How can a small helical protein grip a surface where exposed methionine, leucine and tyrosine sit among charged and hydrogen-bonding groups? It must cover the greasy atoms without leaving polar ones stripped of water and partnerless. That is the problem a PadR-family DNA-binding transcriptional regulator from Haloarcula poses for this 86-residue minibinder.

Target: MMNDLNNTERDMLTVIAGLDAPMGTEITAELEEYYDTEVTAGRIYPQLDAMIEKGLIRKEDKNGLANEYYLTKRGVRDLQAHREWENQYLAPIDELST

Starting binder: MSEEMALELLSAPDELLYEARGFPEAVEAAEKLRGIVAGKKDPDSEIAREVRERYGEGALSSTEEELAERMYALKARVKELIEAQQ

Computed backbone of the complex, before any changes:
Amino acid sequence: MMNDLNNTERDMLTVIAGLDAPMGTEITAELEEYYDTEVTAGRIYPQLDAMIEKGLIRKEDKNGLANEYYLTKRGVRDLQAHREWENQYLAPIDELST
Amino acid sequence: MSEEMALELLSAPDELLYEARGFPEAVEAAEKLRGIVAGKKDPDSEIAREVRERYGEGALSSTEEELAERMYALKARVKELIEAQQ
Repeated sequence: MMNDLNNTERDMLTVIAGLDAPMGTEITAELEEYYDTEVTAGRIYPQLDAMIEKGLIRKEDKNGLANEYYLTKRGVRDLQAHREWENQYLAPIDELST
Repeated sequence: MSEEMALELLSAPDELLYEARGFPEAVEAAEKLRGIVAGKKDPDSEIAREVRERYGEGALSSTEEELAERMYALKARVKELIEAQQ
């Protein structure tokens, strides 16, 4: 479970959860702001495809031009499990565990 | 330009670049469309100046509908190219 996603894939799953059905350019913009560096389509779309193949997200065609991305039930459960796992280790530093 | 159409037009060229990555002419077409959309969003930007220099002073006058139709056509062409390799 901890090694099923690299750090960027986990961050993308988190962004998709928070934005509720974002398009690829919205995901990119949030990651660029978070990382303070350029994030390219050549890095993002292979990761989105890998996450779709794993069943963590799905995409839906919007008017034939671009896709919106959604968490699956598995994606939600895996993200929640990751948060619960983190809380087990972060509890000693209380200001970060909430 | 509506917020929904603008967002789709910003995202679609990047999706096309990824889909077209094995076909250099399609990649170039997708890059042109991305530049035009970015230049229309910020007409005073360096991207807008480069687009006008490379493709002409009228390149940024395309309507949202014209750009969407060009993107649809490019997506269809990319699909044909991929299927031809099967």

Every structure and binding effect here is a computational judgment of a modelled interface, not a measurement. Mutations are always in the binder, and each variant is built on and compared with the baseline, the best design so far.

Better, worse or tie: how would you tag the variant with Glu8 to Ile, Ser11 to Ala, Ser62 to Pro and Tyr72 to Arg?

Prediction: Better. In the binder's first helix, Ile8 and Ala11 give up hydrogen bonds but still lie against target Met23, which plausibly prefers nonpolar neighbours. In its fourth helix, Arg72 keeps tyrosine's hydrogen bond to the backbone of target Asn63 and adds one to the side chain. Binder Pro62, in a loop, makes no lasting contact. No mutation can be credited alone, and all four enter the baseline.

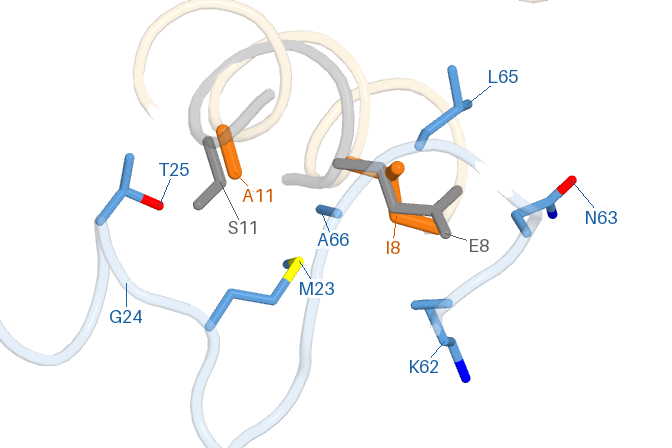
Glu8 to Ile and Ser11 to Ala near target Met23, Thr25 and Leu65, with old side chains gray, new ones orange and target residues blue. Here and below, any dashes link polar atoms that lie close in one sampled model; some don't hold up in repeat predictions, and the text doesn't count them.

Would you anticipate weaker binding from Leu9 to Tyr, Leu10 to Asn, Arg72 to Thr and Lys75 to Asn?

Prediction: Yes, weaker binding is expected. The short Thr72 loses both hydrogen bonds to target Asn63. Binder Asn75 gains one to the backbone of target Gly64, apparently too little to compensate.

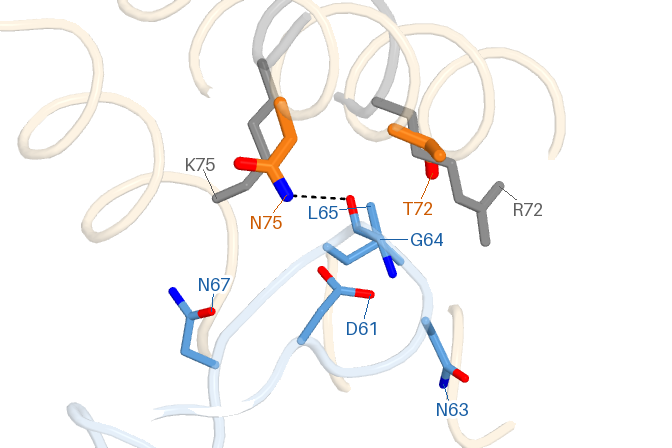
Arg72 to Thr and Lys75 to Asn near target Asn63, Gly64 and Leu65.

Do Pro13 to Leu and Ile82 to Leu bring a gain in affinity?

Prediction: Yes, computed affinity improves greatly. Neither position steadily touches the target, before or after. Proline lacks the backbone hydrogen that helices use, so replacing it may let the first helix seat better, though the pair is never separated. Binder Leu9, Ala12 and Asp14 gain contacts with target Leu65, Ala66 and Thr25, respectively, while some other contacts lapse. Both mutations join the baseline.

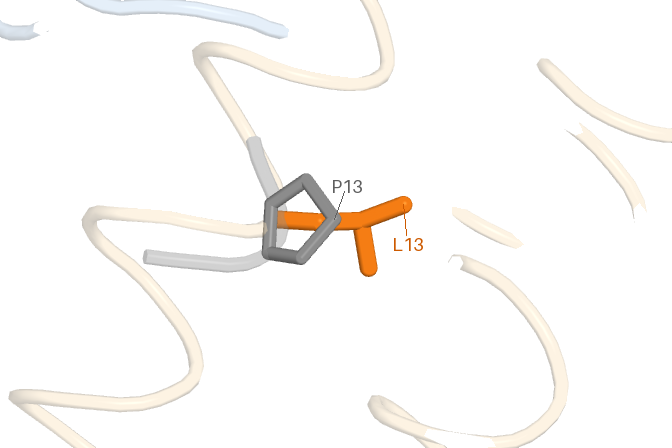
Pro13 to Leu, with no target residue near enough to draw.

True or false: Leu9 to His, Ala11 to Thr, Ala68 to Leu and Arg72 to Thr would impair recognition?

Prediction: True, modelled recognition suffers badly. Binder Thr11 gains a hydrogen bond to target Thr25, and positions 9 and 68 still meet target Leu65. However, Thr72 lets go of the target's Asn63 loop, and binder Glu15 loses its links to target Lys59 and Tyr69. These losses probably outweigh the new bond.

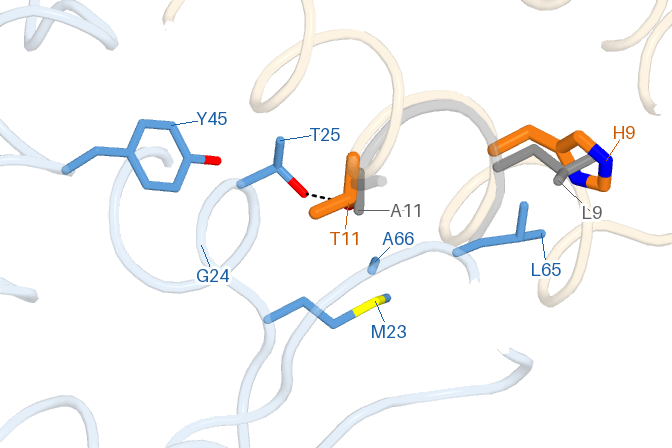
Ala11 to Thr and Leu9 to His near target Met23, Thr25 and Leu65.

Your budget covers only improvements. Does Ala12 to Leu with Tyr18 to Met qualify?

Prediction: No, expected binding falls sharply, and no reliable bound arrangement emerges. In the baseline, Ala12 nestles against target Leu65 and Ala66, where leucine may not fit. Methionine also removes the ring that Tyr18 lays against target Tyr45 and Pro46.

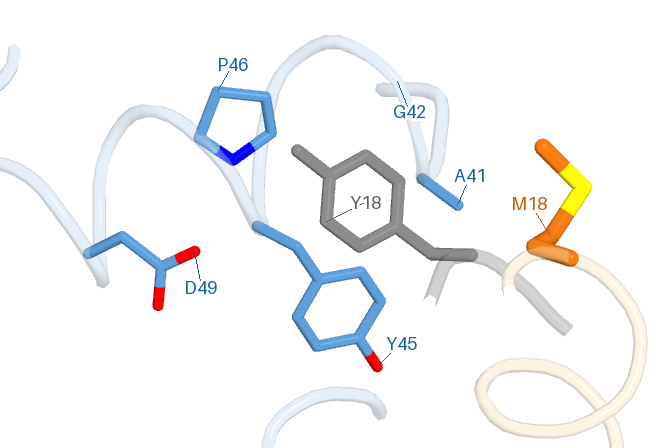
Tyr18 to Met, overlaid on the baseline pose, near target Gly42, Tyr45 and Pro46.

Can you tell whether Asp14 to Tyr, Glu15 to Asp, Arg72 to Met and Lys75 to Ala compromise binding?

Prediction: Yes, predicted binding is severely compromised, and the binder's placement becomes uncertain. Baseline Glu15 and Lys75 form salt bridges with target Lys59 and Asp61, respectively. Aspartate may be too short for the first, and alanine has no charge for the second.

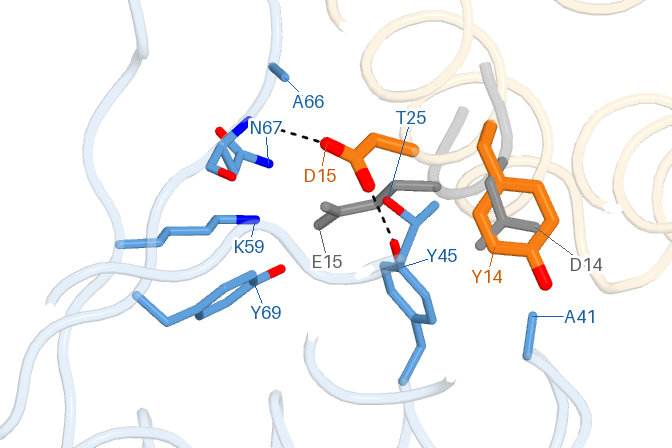
Glu15 to Asp and Asp14 to Tyr near target Tyr45, Lys59 and Asn67.

Is Leu9 to Thr, Ala11 to Tyr, Met71 to Ile and Arg72 to Asn better, worse or a tie?

Prediction: Far worse, with no dependable pose. Baseline Leu9, Met71 and Arg72 all help surround target Leu65, so this variant may loosen that enclosure while crowding target Met23 and Thr25 with a tyrosine.

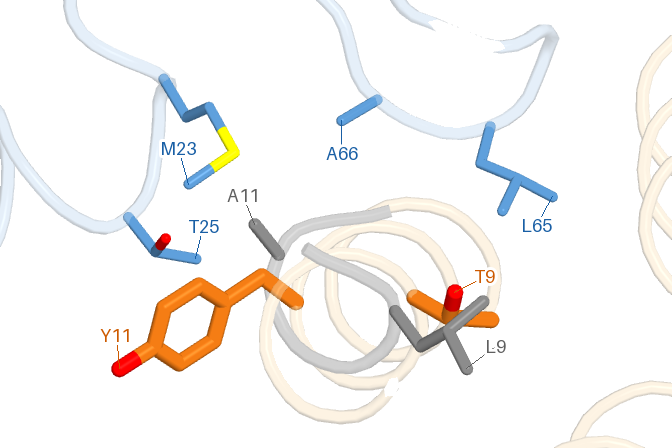
Ala11 to Tyr and Leu9 to Thr near target Met23, Thr25 and Leu65.

Should Leu7 to Gln with Arg54 to Lys bind less well than the baseline?

Prediction: No, comparable binding is anticipated. Either side chain at binder position 7 only grazes target Met23, and position 54, in the third helix, has no regular target partner. The baseline stays.

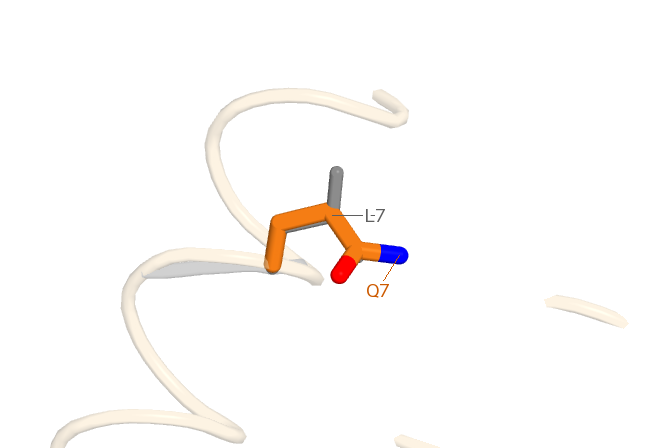
Leu7 to Gln, with no target residue within drawing range.

Does affinity rise with Glu4 to Ser, Met5 to Glu, Glu19 to Val and Lys75 to Trp?

Prediction: No, computed affinity drops steeply, and the complex is poorly defined. The first three positions merely brush the target, which casts suspicion on Trp75. It cannot reproduce lysine's salt bridge to target Asp61 and may disrupt the hydrogen bonds to the backbone of target Gly64 and Leu65.

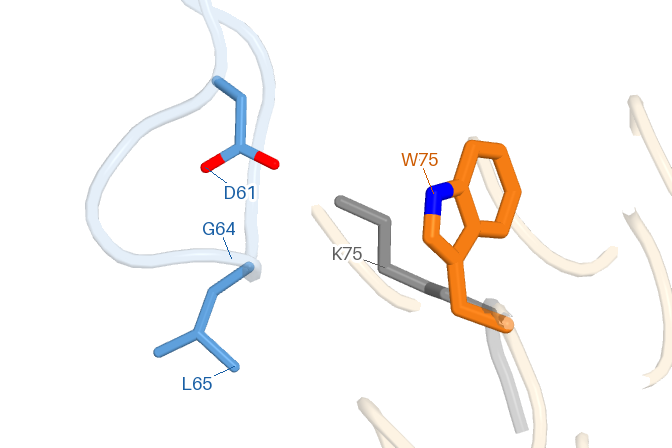
Lys75 to Trp, overlaid on the baseline pose, near target Asp61, Gly64 and Leu65.

Glu4 to Leu, Asp14 to Ser, Ala68 to Trp and Arg72 to Asn would harm recognition. True?

Prediction: True, modelled recognition is much poorer, without a trustworthy pose. Serine may miss the hydrogen bond that Asp14 makes to target Tyr45, and tryptophan may overfill the space where Ala68 meets target Leu65.

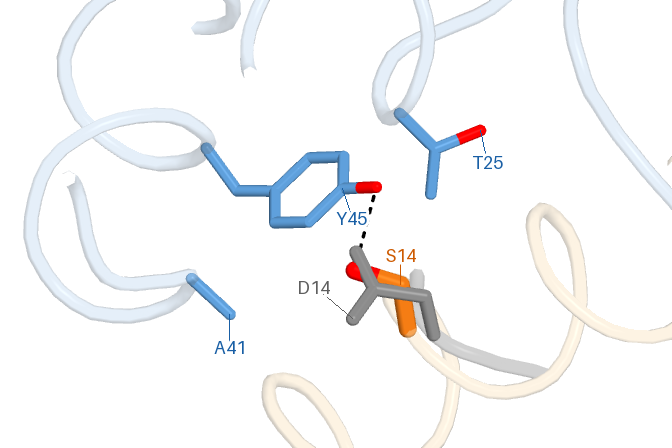
Asp14 to Ser near target Thr25, Ala41 and Tyr45.

If you can pay only for stronger binders, does Gly22 to Asp with Ala76 to Lys make the cut?

Prediction: No, predicted binding is flat. Neither the loop position, 22, nor the fourth-helix position, 76, engages the target before or after, and neither mutation is kept.

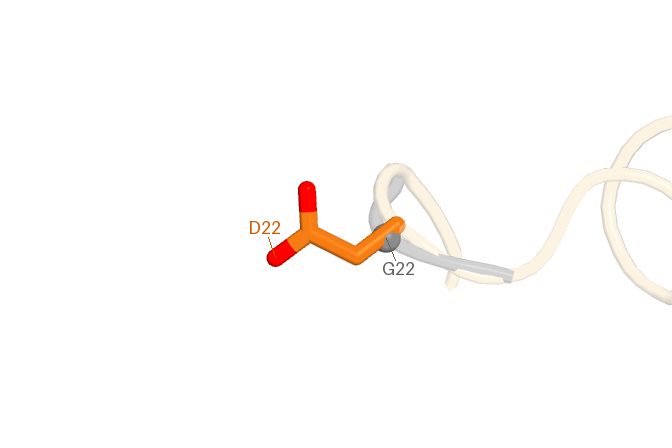
Gly22 to Asp, with no target residue close enough to show.

Do Ile8 to Phe and Ala11 to Asp compromise binding?

Prediction: Yes, computed binding weakens. Binder Phe8 trades contact with target Lys62 for Ala66. Binder Asp11 hydrogen-bonds to target Thr25 but leaves target Met23, suggesting that a charge substitutes poorly for alanine's nonpolar contact.

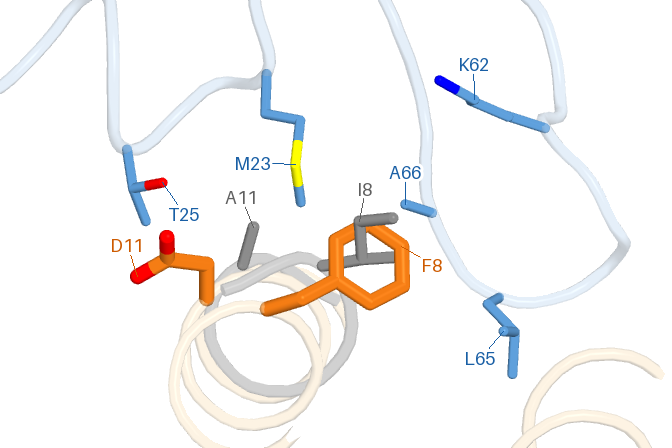
Ile8 to Phe and Ala11 to Asp near target Met23, Thr25 and Leu65.

Which tag fits Met5 to Arg, Leu10 to Ile, Ala12 to Val and Glu15 to Lys: better, worse or tie?

Prediction: Far worse, and the binder cannot be placed reliably. Lys15 puts a positive charge where glutamate pairs with target Lys59, likely turning attraction into repulsion. Branched Val12 may also crowd target Leu65.

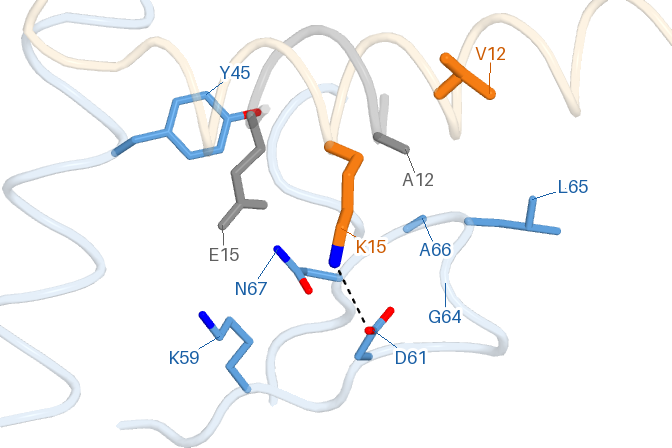
Glu15 to Lys and Ala12 to Val near target Lys59, Leu65 and Asn67.

Would you expect poorer binding from Leu10 to Arg, Glu15 to Phe, Ala68 to Gly and Lys75 to Leu?

Prediction: Yes, much weaker binding is expected, with no settled pose. The likely cost is at binder positions 15 and 75, where hydrocarbon side chains can supply neither the baseline's salt bridges nor its hydrogen bonds.

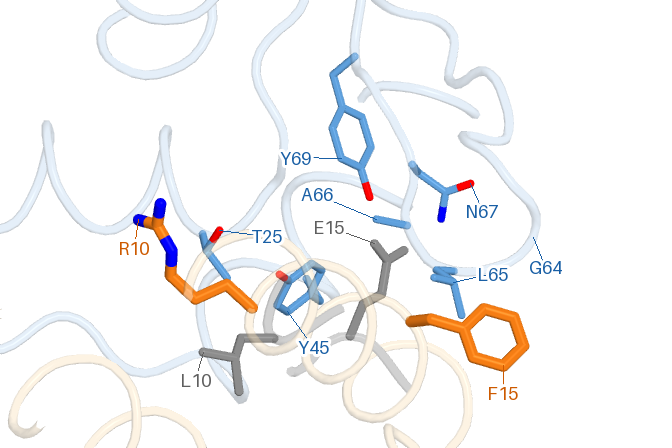
Glu15 to Phe and Leu10 to Arg near target Thr25, Tyr45 and Asn67.

Is Leu7 to Phe, Ile8 to Val, Ala12 to Asn and Ala68 to Asp a gain-of-affinity combination?

Prediction: No, it greatly reduces predicted affinity. Binder positions 8, 9 and 12 all lose contact with target Leu65, and Asp68 hardly reaches it. Shorter or more polar side chains seem to leave this leucine poorly covered.

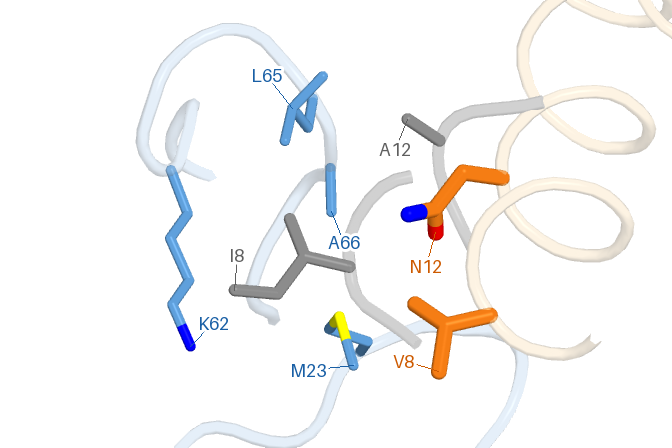
Ala12 to Asn and Ile8 to Val near target Met23, Leu65 and Ala66.

Is it true that Ile8 to Phe with Ala11 to Leu impairs recognition?

Prediction: True, modelled recognition is heavily impaired. Both new side chains touch target Met23, but the binder shifts, and its Ala12 parts from target Leu65 and Ala66. Phe8 fares less badly alongside Asp11, which points to leucine at position 11 as the added burden.

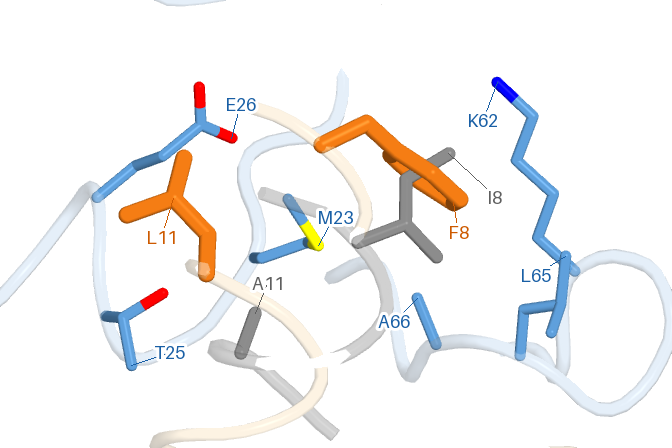
Ile8 to Phe and Ala11 to Leu near target Met23, Thr25 and Glu26.

On a budget reserved for gains, would you order Glu4 to Gly, Ile8 to Glu, Glu15 to Leu and Met71 to Arg?

Prediction: No, expected binding plunges, leaving no credible pose. Charges replace the nonpolar Ile8 and Met71 beside target Leu65, while leucine replaces the acidic partner of target Lys59. Both kinds of mismatch could contribute.

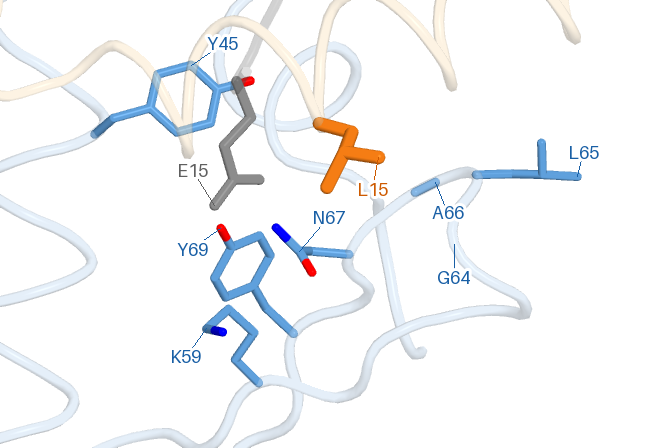
Glu15 to Leu near target Tyr45, Lys59, Asn67 and Tyr69.

The best design, predicted to bind far better than the start, carries Glu8 to Ile, Ser11 to Ala, Pro13 to Leu, Ser62 to Pro, Tyr72 to Arg and Ile82 to Leu.

Final binder: MSEEMALILLAALDELLYEARGFPEAVEAAEKLRGIVAGKKDPDSEIAREVRERYGEGALSPTEEELAERMRALKARVKELLEAQQ

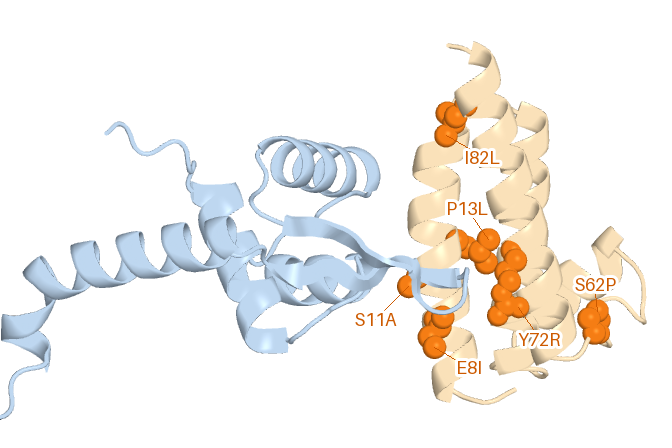
The final complex, with the target pale blue, the binder pale orange and side chains that differ from the start as orange spheres.

The predictions favor a nonpolar cradle for target Leu65, built from binder Ile8, Leu9, Ala12, Ala68 and Met71, with a small Ala11 against target Met23 and Thr25. Further along the first helix, they favor Asp14 and aromatic Tyr18 against target Tyr45, and a long acidic Glu15 reaching target Lys59, Asn67 and Tyr69. On the fourth helix, long basic Arg72 and Lys75 hydrogen-bond to the target backbone from Asn63 to Leu65, and the lysine also pairs with target Asp61.

Because the mutations come in groups, these individual preferences are inferences. The predictions argue against bulk at binder positions 11, 12 and 68, charges within the cradle, replacing Glu15, Arg72 or Lys75, and probably proline in the middle of the first helix.